# Side-chain replacements in a minibinder against a Streptomyces VapC45 PIN-like domain-containing protein

Target sequence: MRGLPPLRLFLDRSTNGDDFVKGVKRLCPDTVSIGERYGVRAAENVGDETWLAETAAEGRICVGADKKILSSSRPTEIAAVLKHRARYLVYANNNLRTVDQLRIFNGLLPDIRELTGTPGPWAYTMSQHGLILTTREELEQRLIRAAERMGMRPQG

Starting binder, 66 residues: KTEEEEKKAFIKALKLIVEVVPFANPGSIKDYEKWLKFAKKYAKKYPDDKELLELVKELEKLLKKK

The predicted pose of the binder on its target:
Amino acid sequence: MRGLPPLRLFLDRSTNGDDFVKGVKRLCPDTVSIGERYGVRAAENVGDETWLAETAAEGRICVGADKKILSSSRPTEIAAVLKHRARYLVYANNNLRTVDQLRIFNGLLPDIRELTGTPGPWAYTMSQHGLILTTREELEQRLIRAAERMGMRPQG
Amino acid sequence: KTEEEEKKAFIKALKLIVEVVPFANPGSIKDYEKWLKFAKKYAKKYPDDKELLELVKELEKLLKKK
């Protein structure tokens, strides 16, 4: 039979709420949350490099609701995505109720299933209007800008 | 906010760049080379910092392979 690899997800700390996890599993049974992977208490402190490396190796697409996760203020996370060729879906709106998050995810599910055949690294922003791509080149530019800022400080 | 904290932040940034360059998009290589020039200038301020100097040499080596 053909087609695309099956959809397998990882839900990060920003999407680890019980109702959201249950709802996503009804839509995509092969889903693991960060709390399930590492235990609820340990999940608060596990390093981004660790879970990004492991989930990418398993062919999982990551899901989160913190739109700053791959901004230039988070160079360690960007580097990990680039290094491990991770694939990321991030909600555009941080303030959604769980029911709205699930409705958006369900509406995008056909498009998300198409992405299983597209190798990382990439990120898409999810909204009720669709998916908006952040390319590998843009992620690299964000990392370079962050690195330049880390070396440039005003004189005291 | 101290000079030592600024240098540690720069070393962290350099480590991140070194980790990513082996996987870099070919179209981005010129951007990494520009950053290497900046890093070399920065490293001249701290000729005693072995870690900083070795990271700059490693980045240069990695970029020459591209």

The site is largely helical. Target residues Pro75, Ala79, Leu143, Ile144, Ala147 and Met150 offer nonpolar surface, alongside polar Glu49, Lys83 and Glu140 and a loop from Gly151 to Pro154. The binder engages it with two helices and their connecting loop. All structures and outcomes here are computed, and none is measured.

## Trial 1: p.Leu16Phe

Binder Leu16, in helix 1, rests against target Pro75, Thr76, Ala79 and Leu143. In the prediction, p.Leu16Phe appears to compromise binding severely. No reliable pose emerges; the ring may be too bulky for this space.

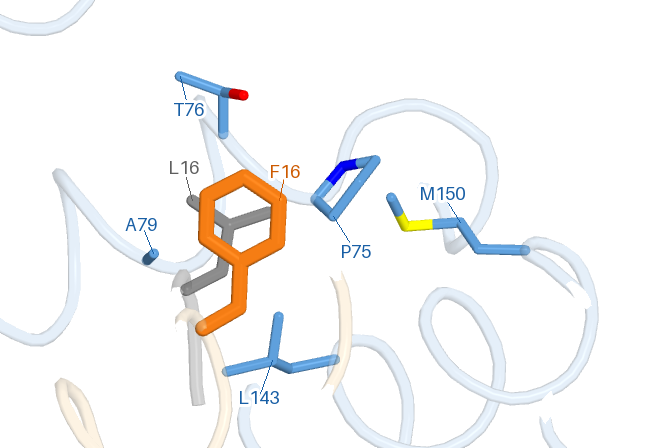
Close-up of p.Leu16Phe, old side chain gray and new orange, with target Pro75, Thr76, Ala79, Leu143 and Met150 in blue. Throughout, dashed lines are the polar contacts of just the one model drawn; the discussion ignores those that don't recur across predictions.

## Trial 2: p.Phe23Val

Binder loop residue Phe23 lies against target Lys83. The predicted grip of the p.Phe23Val variant tightens, and the replacement is kept. Val23 contacts target Arg85, and its backbone hydrogen-bonds to Arg136, suggesting that a smaller side chain lets the loop settle differently.

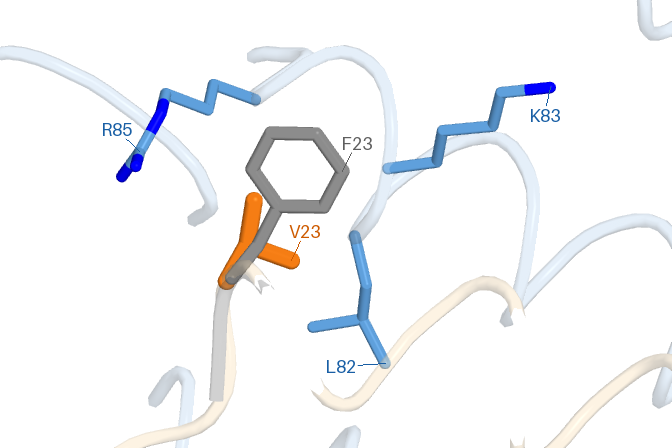
p.Phe23Val with target Leu82, Lys83 and Arg85.

## Trial 3: p.Asp31Val

Binder Asp31, in helix 2, hydrogen-bonds to target Gln141. The p.Asp31Val replacement pushes predicted binding upward and is carried forward. Val31 meets target Ile144, plausibly a favorable nonpolar pairing. Elsewhere, binder Phe10 gains a backbone hydrogen bond with target Met150 and contact with Met152.

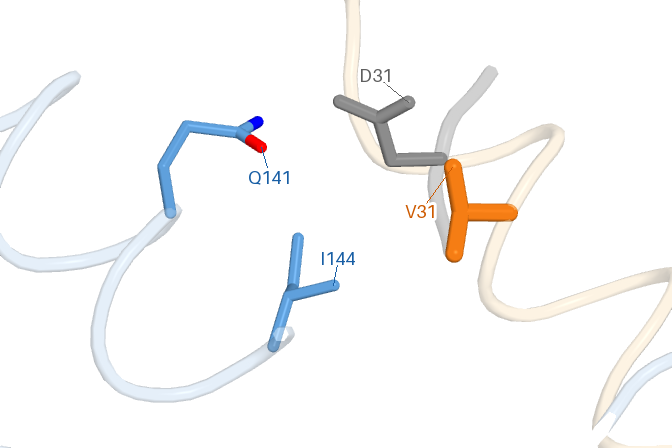
p.Asp31Val with target Gln141 and Ile144.

## Trial 4: p.Glu6Trp

Binder Glu6, in helix 1, grazes target Met150. Relative to the best design so far, p.Glu6Trp does essentially nothing to predicted binding and is dropped. Trp6 covers target Gly151 through Pro154, but binder Phe10 loses its contacts there, perhaps cancelling the gain.

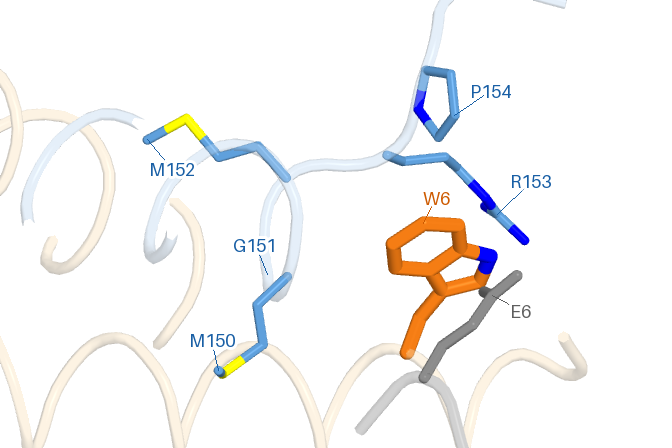
p.Glu6Trp with target Met150 through Pro154.

## Trial 5: p.Ala24Pro

The backbone of binder loop residue Ala24 hydrogen-bonds to target Arg136. The p.Ala24Pro form is predicted to perform far worse than the best design so far. That bond survives, and the contacts offer no clear explanation; proline may strain the loop.

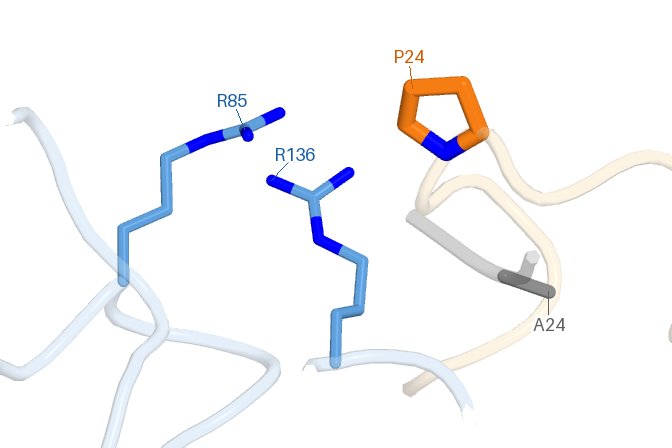
p.Ala24Pro with target Arg85 and Arg136, the old binder overlaid on the new pose.

## Trial 6: p.Phe38Met

Binder Phe38, in helix 2, contacts target Met152 and Arg153. Computed binding strength for p.Phe38Met seems level with the best design so far, so phenylalanine stays. Met38 retains only the Met152 contact, suggesting that contact with Arg153 is dispensable.

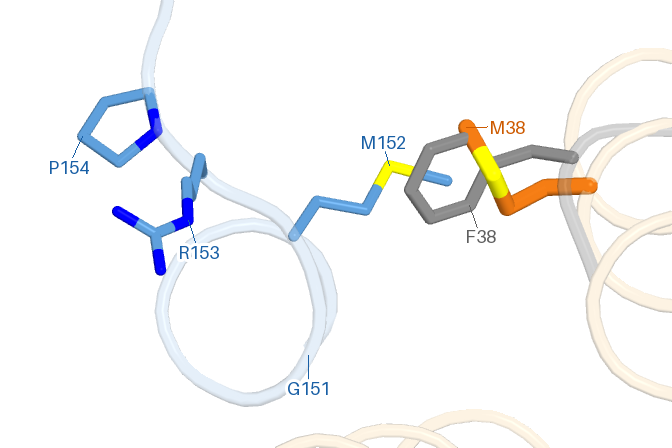
p.Phe38Met with target Gly151 through Pro154.

## Trial 7: p.Val31Asp + p.Phe38Glu

Binder Val31 touches target Ile144, while Phe38 meets target Met152 and Arg153. As modelled, p.Val31Asp + p.Phe38Glu appears neutral and is not kept. Asp31 touches Ile144 and regains its bond to target Gln141, and Glu38 still reaches Met152. A new salt bridge from binder Lys34 to target Glu148 may offset losing valine.

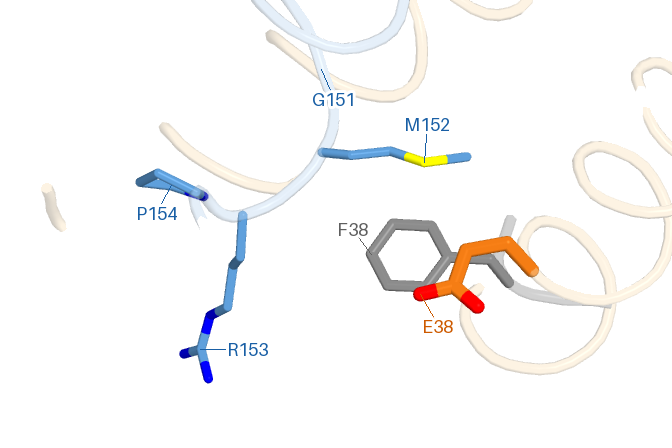
p.Phe38Glu with target Gly151 through Pro154.

## Trial 8: p.Glu19Tyr + p.Trp35Phe

Binder Glu19, in helix 1, sits near the like charge of target Glu49; binder Trp35, in helix 2, contacts target Ile144, Ala147, Glu148, Met152 and Pro154. With p.Glu19Tyr + p.Trp35Phe, the modelled grip tightens, and both are kept.

Tyr19 hydrogen-bonds to target Glu49 and His84, lies against Ala79 and Lys83, and forms a backbone hydrogen bond with Lys83. Phe35 keeps the tryptophan's contacts except Ala147. Exchanging repulsion for hydrogen bonds is a likely benefit, although neither replacement is tested alone.

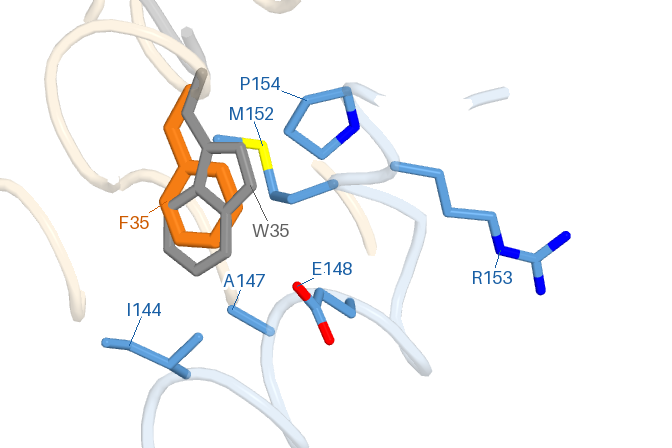
p.Trp35Phe with target Ile144, Ala147, Glu148 and Met152 through Pro154.

## Trial 9: p.Pro22Arg

Binder loop residue Pro22 just brushes target Lys83. The p.Pro22Arg replacement pushes predicted binding sharply downward. Arg22 finds no lasting partner and the pose shifts, so proline's rigidity may help shape the loop.

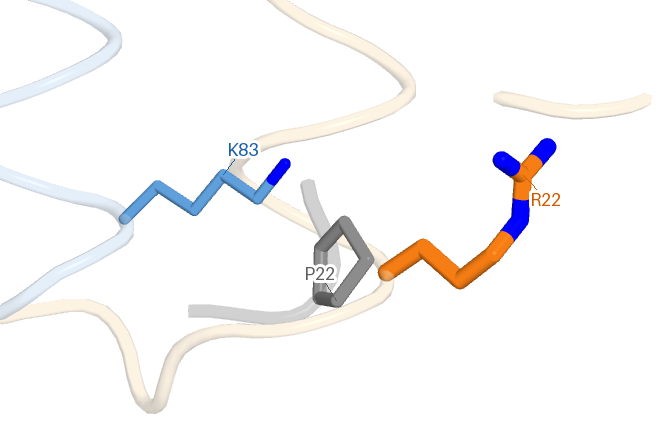
p.Pro22Arg with target Lys83.

## Trial 10: p.Lys34Asn

Binder Lys34, in helix 2, leans on target Pro154. Relative to the best design so far, p.Lys34Asn leaves predicted binding essentially unchanged and is set aside. Asn34 makes no persistent target contact, implying that the original one contributes little.

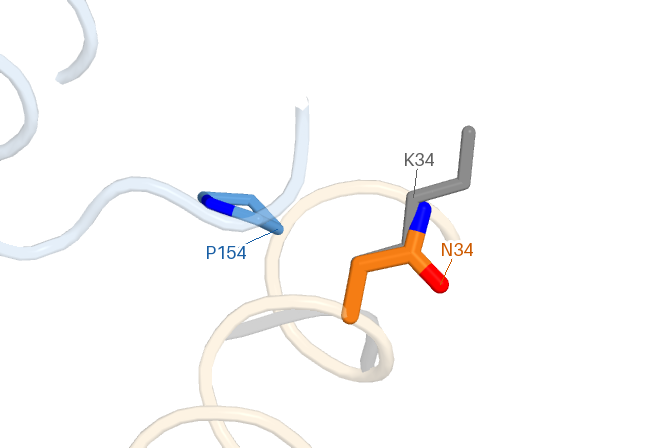
p.Lys34Asn with target Pro154.

## Trial 11: p.Ala9Val

Binder Ala9, in helix 1, contacts target Met150. The p.Ala9Val form is predicted to perform on a par with the best design so far, and alanine stays. Val9 touches the same methionine, so the extra bulk apparently adds little.

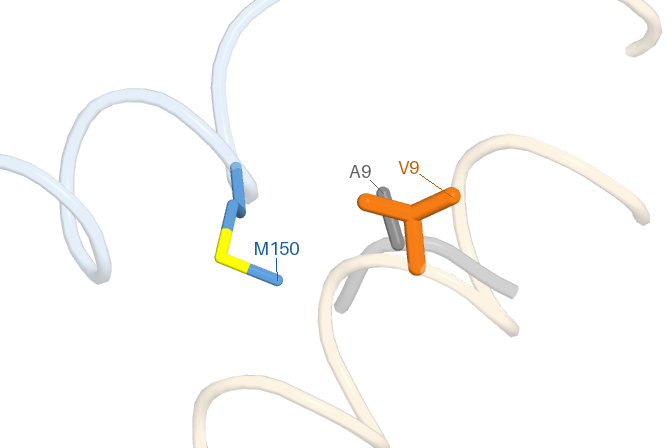
p.Ala9Val with target Met150.

## Trial 12: p.Tyr32Lys + p.Phe38Trp

Binder Tyr32, in helix 2, hydrogen-bonds to target Glu140 and rests on Ile144; binder Phe38 spans target Met152 through Pro154. Computed binding strength for p.Tyr32Lys + p.Phe38Trp seems far lower than for the best design so far. The pose moves, Lys32 lacks stable contact, and Trp38 retains only Met152. Since position 38 tolerates other replacements, losing tyrosine is the likelier cause, though tryptophan's bulk could contribute.

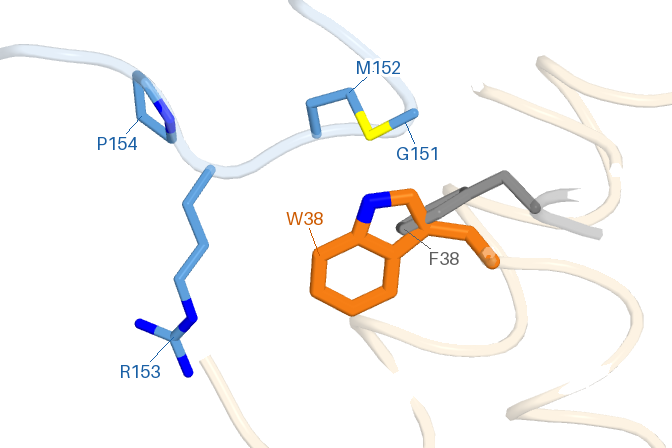
p.Phe38Trp with target Gly151 through Pro154.

## Trial 13: p.Leu16Ser + p.Lys34Leu

Binder Leu16 contacts target Pro75, Thr76 and Leu143, and binder Lys34 touches target Pro154. In the prediction, p.Leu16Ser + p.Lys34Leu appears to compromise binding greatly. Ser16 reaches only Pro75, and Leu34 has no consistent partner. Because asparagine is tolerated at position 34, lost nonpolar packing at 16 probably dominates.

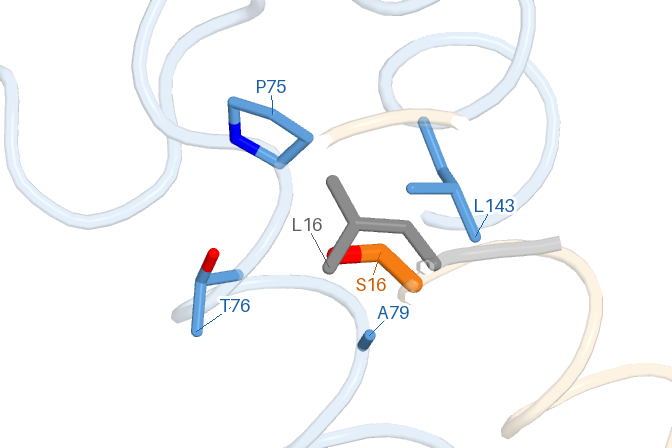
p.Leu16Ser with target Pro75, Thr76, Ala79 and Leu143.

## Trial 14: p.Ala24Ser + p.Val31Asp

Binder Ala24 now skims target Glu140, while binder Val31 contacts target Ile144. The predicted grip of the p.Ala24Ser + p.Val31Asp variant loosens drastically. Without a dependable pose, contacts cannot explain this; a disturbed loop, the loss of valine or both may be responsible.

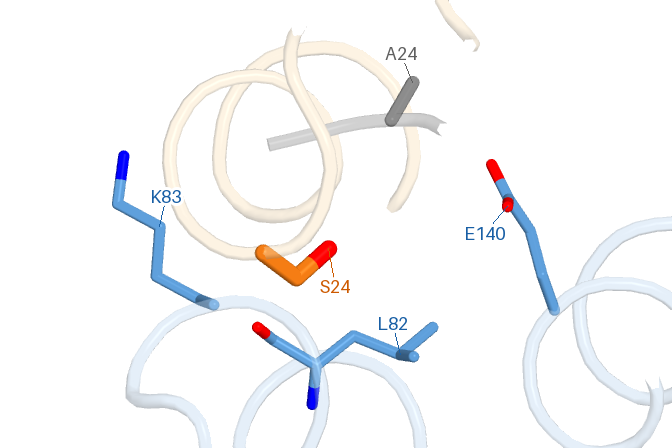
p.Ala24Ser with target Leu82, Lys83 and Glu140, the variant overlaid on the earlier design's pose.

## Trial 15: p.Val20Phe

Binder Val20, in helix 1, sits against target Ala79 and Leu143. The p.Val20Phe replacement pushes predicted binding downward. Phe20 keeps Leu143 but trades Ala79 for target Leu82 and Glu140. The ring may crowd its neighbors, since binder Leu16 and Tyr32 lose their packing against Leu143 and Glu140, respectively.

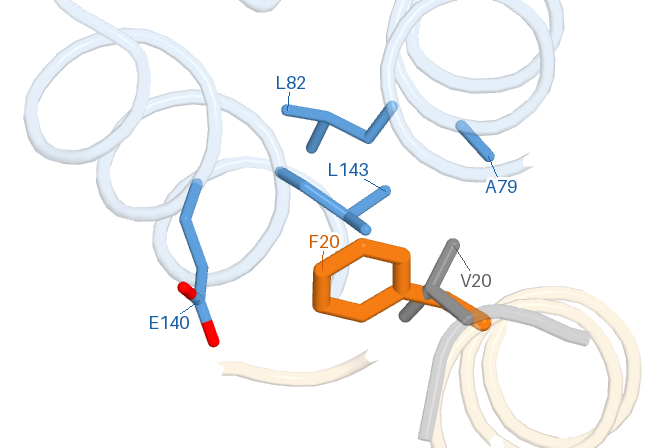
p.Val20Phe with target Ala79, Leu82, Glu140 and Leu143.

## Trial 16: p.Ser28Ala + p.Tyr32Leu

Binder Ser28 and Tyr32, in helix 2, both hydrogen-bond to target Glu140. Relative to the best design so far, p.Ser28Ala + p.Tyr32Leu greatly reduces predicted binding. The binder shifts, with Ala28 scarcely reaching target Ile144 and Leu32 holding no stable contact. The lost hydroxyls probably anchor this helix, though their separate contributions are unresolved.

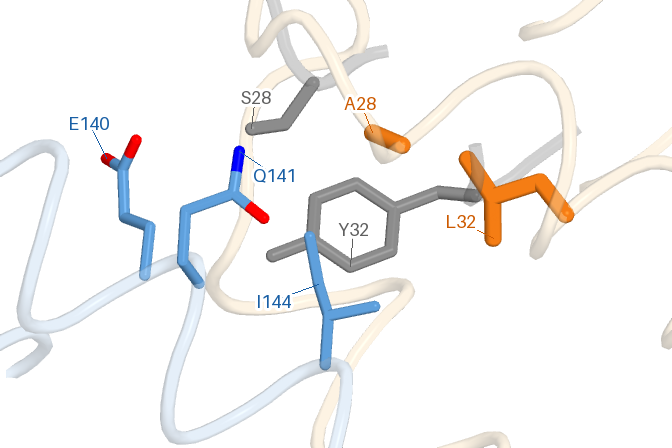
p.Ser28Ala + p.Tyr32Leu with target Glu140, Gln141 and Ile144.

## Final design: p.Glu19Tyr + p.Phe23Val + p.Asp31Val + p.Trp35Phe

The best design overall comes from trial 8. It is predicted to bind far better than the start, with a confidently modelled interface.

Final sequence: KTEEEEKKAFIKALKLIVYVVPVANPGSIKVYEKFLKFAKKYAKKYPDDKELLELVKELEKLLKKK

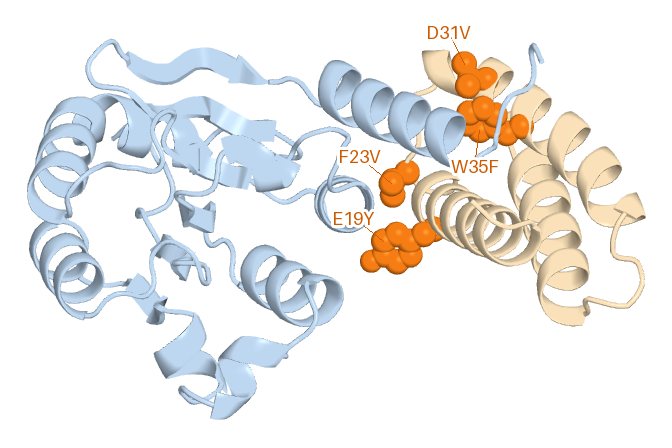
The final complex, target pale blue and binder pale orange, with side chains that differ from the start as orange spheres.

## What the predictions favor

On binder helix 1, the predictions favor moderately sized aliphatic residues, Leu16 and Val20, against the patch around target Leu143. They also favor an uncharged hydrogen-bond donor, Tyr19, facing target Glu49 and His84, at least when paired with binder Phe35.

On helix 2, they favor the hydroxyls of Ser28 and Tyr32 facing target Glu140, nonpolar Val31 against target Ile144, and an aromatic residue at 35 over target Ile144 and Met152. The binder loop fares best with Pro22, Val23 and Ala24. Binder positions 6, 9, 34 and 38 accept the single replacements tried, without predicted gain.

The changes to avoid in the binder are phenylalanine at 16 or 20, arginine at 22 and proline at 24. Paired replacements also argue against a small polar residue at 16 and against removing the hydrogen bonds to target Glu140.